# Reading a Minibinder's Interface with EcoEI R, Mutant by Mutant

A histidine stands out from a helix in the middle of this binding site, offering a ring that can both form hydrogen bonds and pack against its neighbours. It belongs to our target, a bacterial EcoEI R protein C-terminal domain-containing protein.

The target sequence: MTNENPSSLPNPTENRDNNLVLGQLTSGQLWMVNSRRRNGLIIYKQFYAEFAGPGAAVGSFFDVDSNQVLPVGELSLISPEDQEERQKAYLIRRQWIRLTHQLTDNPIPSQRAQMILNQFDNYFGANTVAKIPDEAFALMVGVLPQTVSLLRQGMSIAV

The starting design, an 86-residue minibinder: DEEIFQMLKKELEIVERKAAFLGEMSLDEVKELFRTAKKLVNQANELVKKKERNGEPVTDALLFLVRRLKEYASILFIYVIMMEEQ

Folding the sequences together gives this model.
Amino acid sequence: MTNENPSSLPNPTENRDNNLVLGQLTSGQLWMVNSRRRNGLIIYKQFYAEFAGPGAAVGSFFDVDSNQVLPVGELSLISPEDQEERQKAYLIRRQWIRLTHQLTDNPIPSQRAQMILNQFDNYFGANTVAKIPDEAFALMVGVLPQTVSLLRQGMSIAV
Amino acid sequence: DEEIFQMLKKELEIVERKAAFLGEMSLDEVKELFRTAKKLVNQANELVKKKERNGEPVTDALLFLVRRLKEYASILFIYVIMMEEQ
Repeated sequence: MTNENPSSLPNPTENRDNNLVLGQLTSGQLWMVNSRRRNGLIIYKQFYAEFAGPGAAVGSFFDVDSNQVLPVGELSLISPEDQEERQKAYLIRRQWIRLTHQLTDNPIPSQRAQMILNQFDNYFGANTVAKIPDEAFALMVGVLPQTVSLLRQGMSIAV
Repeated sequence: DEEIFQMLKKELEIVERKAAFLGEMSLDEVKELFRTAKKLVNQANELVKKKERNGEPVTDALLFLVRRLKEYASILFIYVIMMEEQ
């Protein structure tokens, strides 16, 4: 039954692993995404999602309102050792937010969706991107999930 | 409700204008702007919830508004965190 149909969540085994990561994120402890590999974390919040890429701060009280998480690539969370590393990690999280902000400067939904799909494909490759649900991309750039699904089917949505 | 949506759009523009001067703001000023942005996010979330309860469509425009407000709230929150740790 299951194939590449869009789903808001992975299979049950992956859900258990994602719930463990969610527990790390909402524990009150600060983590950072390991900067030495192409990995990251999609963090679902109410009605939107954020992507935290390599080097970004995650957790602490900043992410206590997270509902769900989705690791991208081979996720590795490490603890910052001192205040300088914490400050840098927060700066890098802001940089990842700014990258998405640049996409949301485009008011055309299909263009925002295409741009984030292209950026993830370029960074992580098609196999990794194929595992990410349409809803995650939609929440990251403020579009309807069907906007993403139509683009992944190779259909263009004219605005 | 359309009146709430238009009010939120207007308030977003105000937040955007103030956020252009973040580097010149005191911690108290950043905290106040963050509280304003967070309040607007909550109001936008309630509008989405209302439309979902009523079976009304949640439009791309409303989702875009929610996303922009959340972006500013997130940026402001990071500024507060960083300024408090200095």

The binder lays its third helix across the site, while its second helix meets a target loop at Phe47. All structures and binding outcomes here are computed, with no affinity measurement behind them. Each mutant is made from the running best, initially the starting design, and compared with it.

## 1. Phe64Asp and Arg67Met

Q: What do Phe64Asp and Arg67Met do to the binder's third helix?

A: They are predicted to diminish binding sharply. Phe64 originally rests against the target's Thr104 and Arg112, and Arg67 hydrogen-bonds to the target backbone at Ala49 and Met140. The mutant has no reliable placement, and losing either the ring or the hydrogen-bond donor could be responsible.

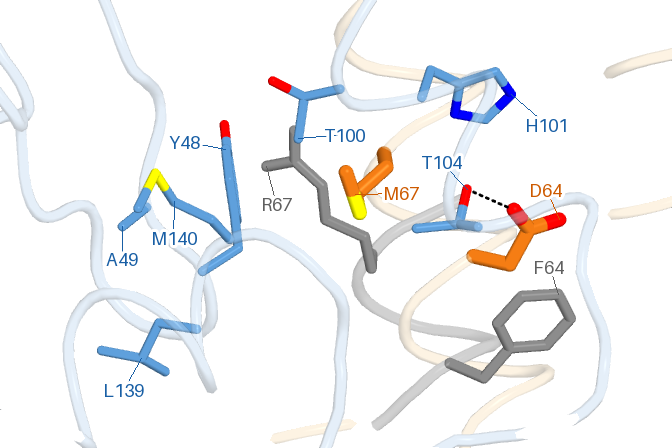
Arg67Met and Phe64Asp, with old side chains gray, new ones orange, and target residues including Ala49, Thr104 and Met140 blue. These views use one predicted model apiece and draw its polar contacts as dashes; a bond that most other predictions lack is treated as absent in the text.

## 2. Asn45Glu and Phe64Glu

Q: How does the binder take the added acids of Asn45Glu and Phe64Glu?

A: It becomes a far poorer predicted binder. Asn45, on the second helix, normally touches the target's Phe47. Glutamate may be ill suited to the packing at either position, though the new contacts are too uncertain to read.

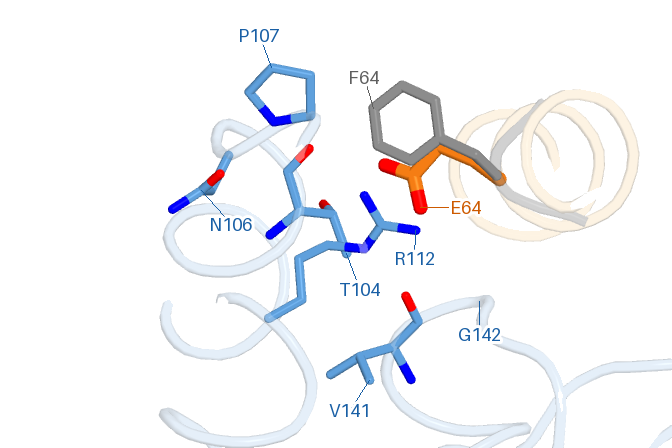
Phe64Glu overlaid on the earlier pose, near target Thr104 and Arg112.

## 3. Arg68Asp

Q: What follows from reversing a charge with Arg68Asp?

A: By the model, binding is much less likely. Arg68 hydrogen-bonds to the target's His101 and Thr104 and forms a salt bridge with its Asp105. No dependable complex emerges, but a short aspartate would probably miss those bonds and repel Asp105.

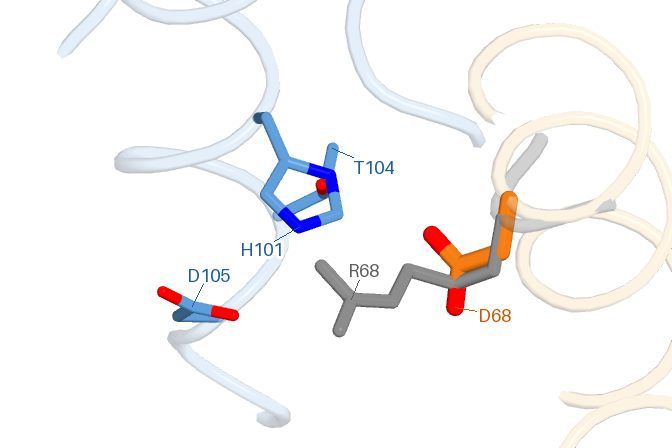
Arg68Asp overlaid on the earlier pose, beside target His101, Thr104 and Asp105.

## 4. Phe64Val and Ser74Tyr

Q: What if Phe64Val removes one ring while Ser74Tyr adds another?

A: Predicted binding diminishes greatly, and the binder's position becomes unclear. Ser74 had hydrogen-bonded to the target's Glu50 while nestling against its Phe62. Tyrosine may crowd that spot, or valine may be too short to stand in for Phe64.

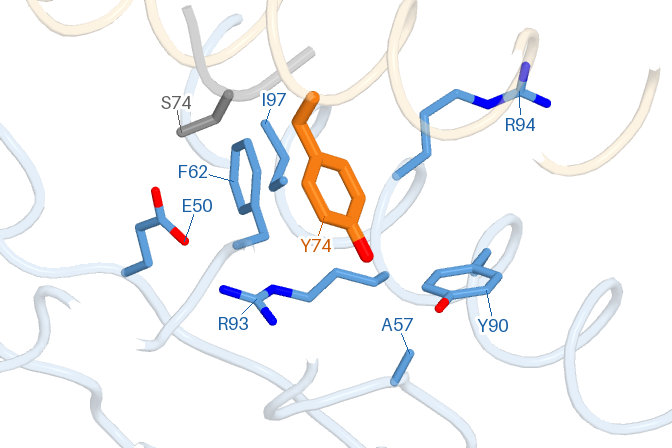
Ser74Tyr among target Glu50, Phe62, Arg93 and Ile97.

## 5. Arg67Ala and Ser74Phe

Q: How do Arg67Ala and Ser74Phe fare together?

A: The pair makes a much poorer predicted binder, with no trustworthy fit. Alanine cannot reach the target backbone as Arg67 does, and phenylalanine brings bulk with no hydroxyl for the target's Glu50. Their effects cannot be separated here.

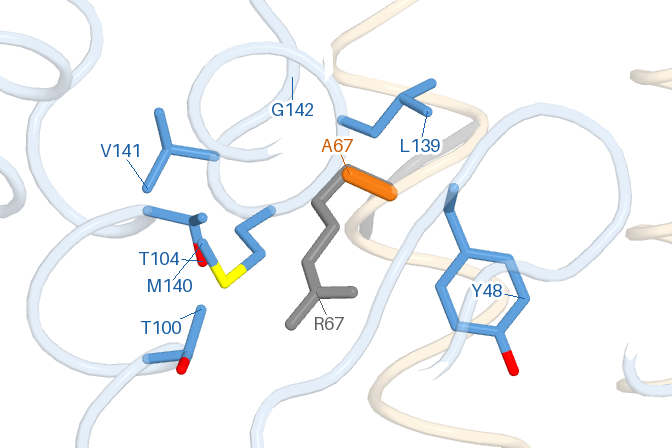
Arg67Ala overlaid on the earlier pose, near target Tyr48, Met140 and Gly142.

## 6. Ile78Tyr

Q: What does a larger side chain do in Ile78Tyr?

A: This mutation alone is predicted to diminish binding severely. Ile78 sits among the target's Phe62, Tyr90, Arg93 and Arg94, whose rings and hydrocarbon stems suit a compact, nonpolar partner. The model cannot place the mutant securely, perhaps because tyrosine overfills the space.

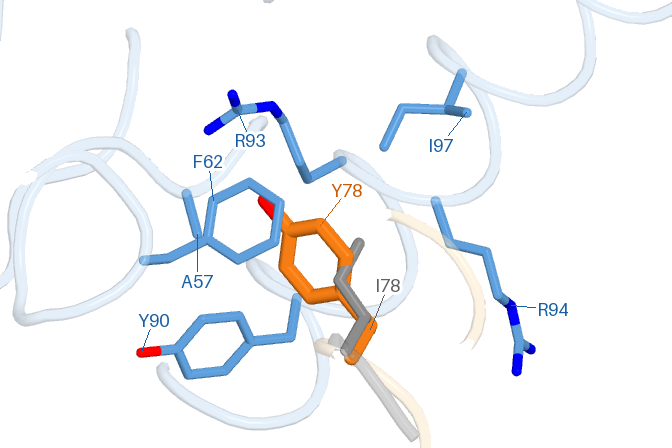
Ile78Tyr overlaid on the earlier pose, among target Phe62, Tyr90, Arg93 and Arg94.

## 7. Val48Lys

Q: On the second helix, what is the effect of Val48Lys?

A: The mutant is less likely to bind, by the model. Val48 leans on the target's Phe47, a simple hydrophobic pairing. Flexible, charged lysine plausibly covers that ring less well, although its contacts remain unresolved.

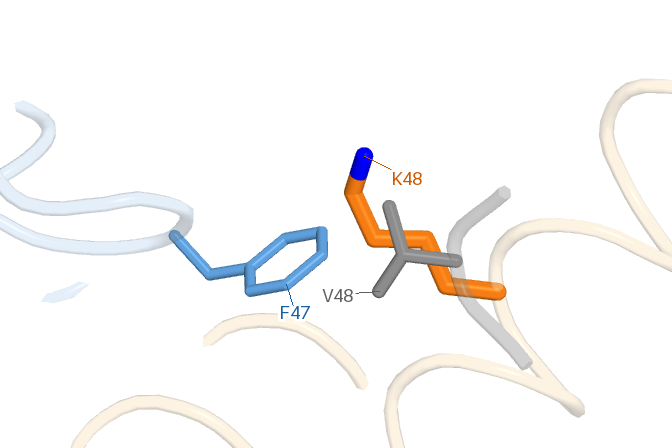
Val48Lys beside target Phe47.

## 8. Leu63Gln

Q: What comes of Leu63Gln, which adds polarity at a similar size?

A: A poorer predicted binder results, without a settled position. Leu63 lies against the target loop of Gly142, Val143 and Leu144. Those nonpolar residues probably offer an amide little in return for the water it sheds.

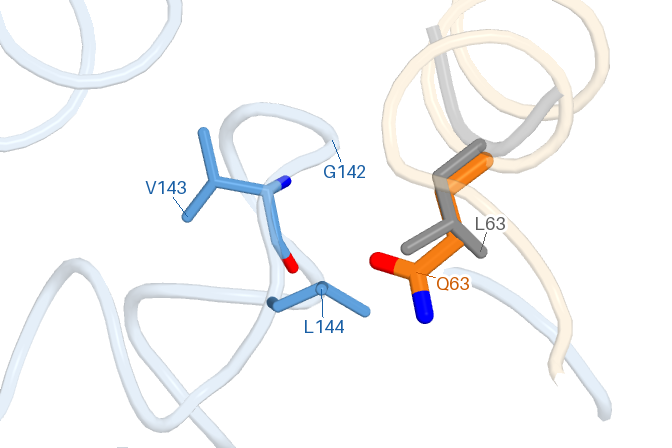
Leu63Gln with target Gly142, Val143 and Leu144.

## 9. Val66Trp

Q: What happens when Val66Trp puts a big ring at the fringe of the interface?

A: The model finds binding far less likely. Val66 only grazes the target's Phe47, so lost contact hardly explains the drop. Tryptophan might clash with the target or disturb the binder's own helices, but there is no reliable complex to check.

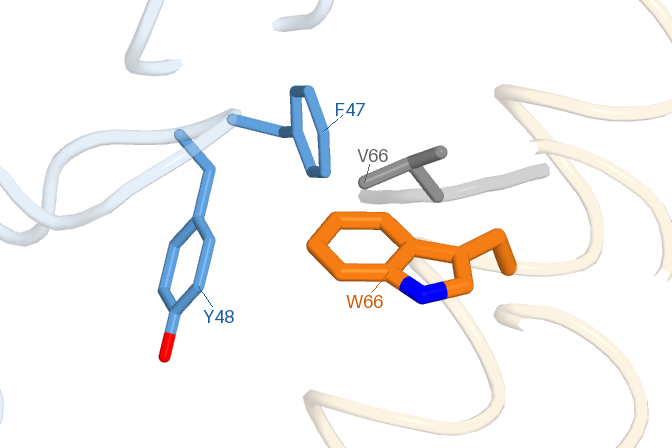
Val66Trp near target Phe47 and Tyr48.

## 10. Ser74Ile

Q: How does Ser74Ile perform on its own?

A: It is predicted to diminish binding and leaves the docking uncertain. Isoleucine removes the hydroxyl that bonds to the target's Glu50. Tyrosine and phenylalanine here also belong to poorer mutants, consistent with a preference for something small and polar.

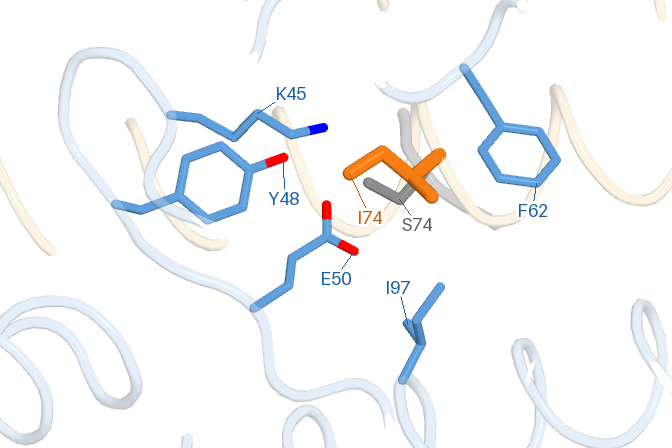
Ser74Ile near target Tyr48, Glu50 and Phe62.

## 11. Ile78Leu and Glu85Arg

Q: What about Ile78Leu with Glu85Arg, toward the end of the third helix?

A: This is a far poorer predicted binder, with no clear bound arrangement. Glu85 had formed a salt bridge with the target's Arg86 and a hydrogen bond with its Gln87. Arginine would likely repel Arg86, though leucine's different branching may also matter.

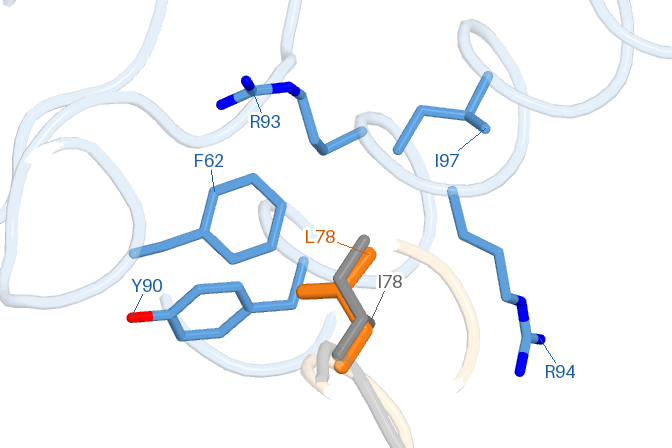
Ile78Leu overlaid on the earlier pose, among target Phe62, Tyr90 and Arg94.

## 12. Ile75Ser

Q: What does Ile75Ser do by trading a hydrophobic side chain for a small polar one?

A: It is predicted to boost binding greatly, and this mutant becomes the running best. Where Ile75 touched the target's Ile97, Ser75 hydrogen-bonds to the target's Arg94 through both side chain and backbone. Arginine is a ready donor, so an accessible oxygen may suit it better than hydrocarbon does.

Nearby, binder Tyr79 gives up its own bond to Arg94, and binder Glu71 shifts its packing from target Thr104 to Ile97. Binder Asn45 also gains a hydrogen bond to target Gln46.

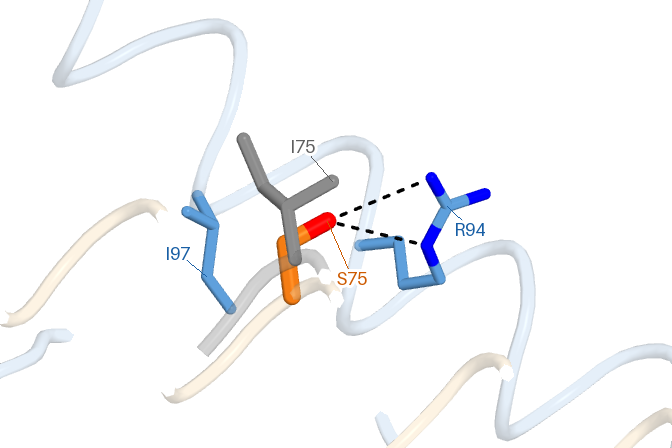
Ile75Ser beside target Arg94 and Ile97.

## 13. Leu22Met and Arg68Pro

Q: With Ser75 in place, what do Leu22Met and Arg68Pro bring?

A: Binding becomes much less likely, by the model. On the first helix, Leu22 only brushes the target's Arg94, and Met22 finds no lasting contact. Pro68 still touches target His101 but loses arginine's hydrogen bonds and its salt bridge to Asp105, and the binder shifts on the target. Proline also tends to break helices, making it the likelier culprit, though it is not tested alone.

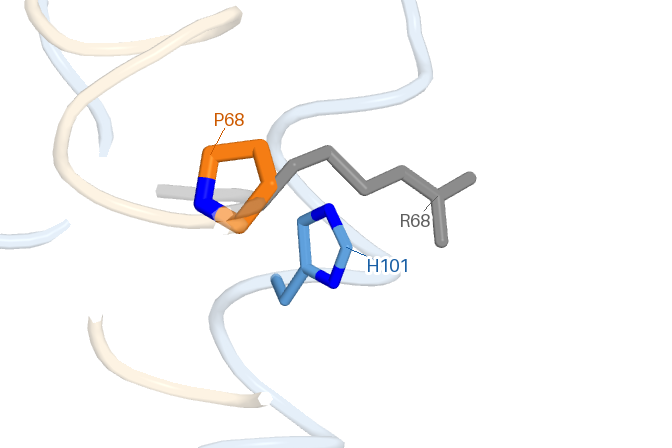
Arg68Pro near target His101, with the old binder overlaid on the new pose.

## 14. Lys49Arg and Tyr79His

Q: Where do the fairly conservative Lys49Arg and Tyr79His lead?

A: They give a poorer predicted binder. Arg49 stays against the target's Phe47 and adds a hydrogen bond to its Gln46, while His79 bonds to the Arg94 that tyrosine leaned on. However, binder Asn45 loses its bond to Gln46, and Ser75 its backbone bond to Arg94. The new bonds may simply displace more useful ones.

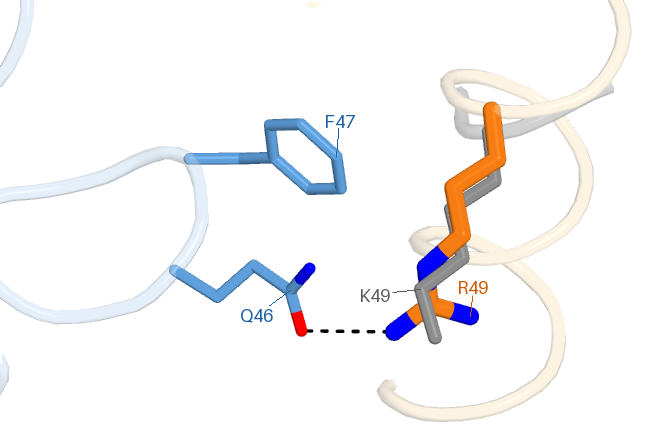
Lys49Arg with target Gln46 and Phe47.

## 15. Lys49Gly

Q: What if Lys49Gly removes that side chain entirely?

A: Predicted binding is about unchanged, and the running best keeps its lysine. Glycine gives up the contact with the target's Phe47, which suggests that this particular contact contributes little.

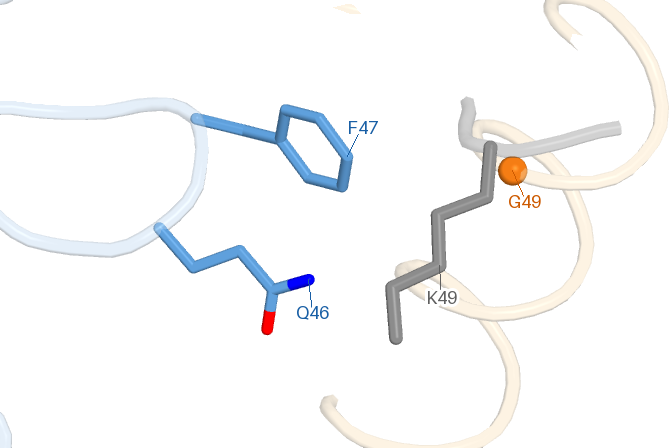
Lys49Gly with target Gln46 and Phe47.

## 16. Leu22Glu and Arg67Lys

Q: How does Leu22Glu combine with Arg67Lys?

A: The mutant is a better predicted binder, and both mutations join Ser75 in the running best. Glu22 turns a glancing contact with the target's Arg94 into a salt bridge. Lys67 preserves arginine's charge, its packing against target Tyr48, Met140 and Gly142, and its bond to the Met140 backbone, while adding one to the Ala49 backbone. Either mutation, or both, could supply the gain.

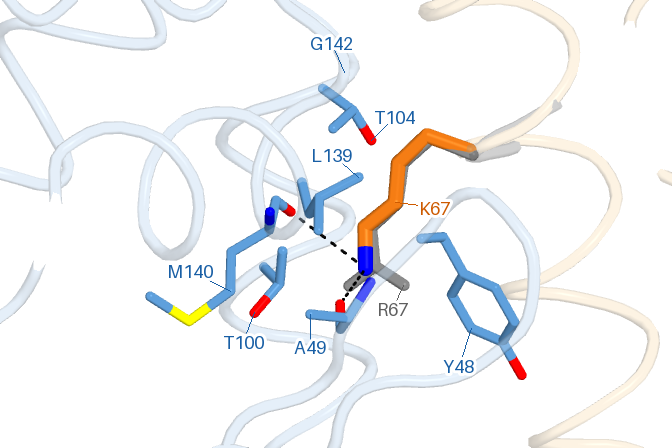
Arg67Lys among target Tyr48, Ala49, Met140 and Gly142.

## 17. Tyr72Glu

Q: What does Tyr72Glu do opposite the target's His101?

A: By the model, this mutant is more likely to bind, and it becomes the running best. Tyr72 had packed against His101 and hydrogen-bonded to it, whereas Glu72 has no persistent target partner. Binder Phe64 moves from target Thr104 to Asp105 and Asn106, and binder Lys67 bonds to Thr104 while releasing Tyr48 and Ala49. These exchanges do not clearly explain the improvement.

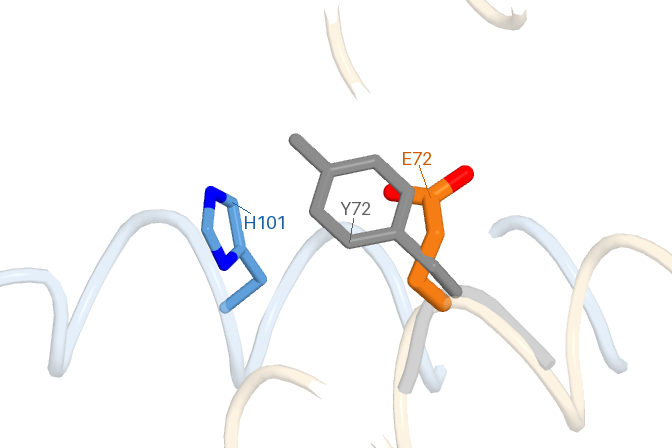
Tyr72Glu near target His101.

## What this target wants from a binder

The overall best carries Leu22Glu, Arg67Lys, Tyr72Glu and Ile75Ser. It is a far better predicted binder than the start, with a confidently modelled interface.

Its sequence: DEEIFQMLKKELEIVERKAAFEGEMSLDEVKELFRTAKKLVNQANELVKKKERNGEPVTDALLFLVKRLKEEASSLFIYVIMMEEQ

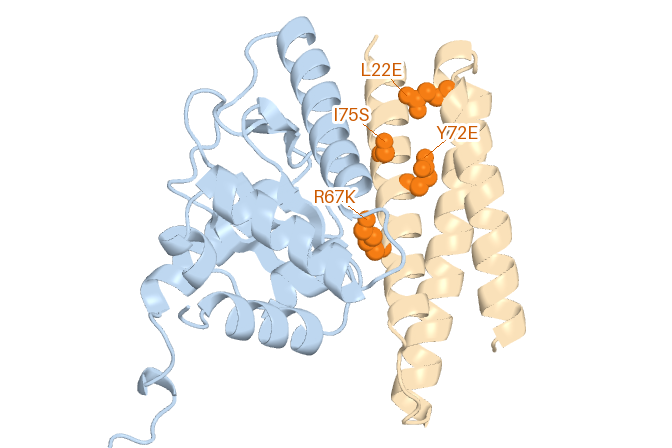
The whole final complex, with the target pale blue, the binder pale orange, and side chains that differ from the start as orange spheres.

The predictions favor a third helix that answers the target's polar groups. That means serine at binder position 75 for the target's Arg94, serine at 74 for its Glu50, and arginine retained at 68, near its His101 and Asp105. Paired mutations lend more tentative support to glutamates at binder positions 22 and 85, facing target Arg94 and Arg86, and to a positive hydrogen-bond donor at 67.

They also favor nonpolar side chains of fitting size: binder Ile78 between target Phe62 and Tyr90, Leu63 on the loop around target Val143, Val48 on target Phe47, and probably the ring of binder Phe64. Binder positions 49 and 72 appear to need no direct contact.

The changes to avoid, by the model, are extra bulk at binder positions 66, 74 and 78, polar replacements at 48 and 63, and an acid or, probably, a proline at 68.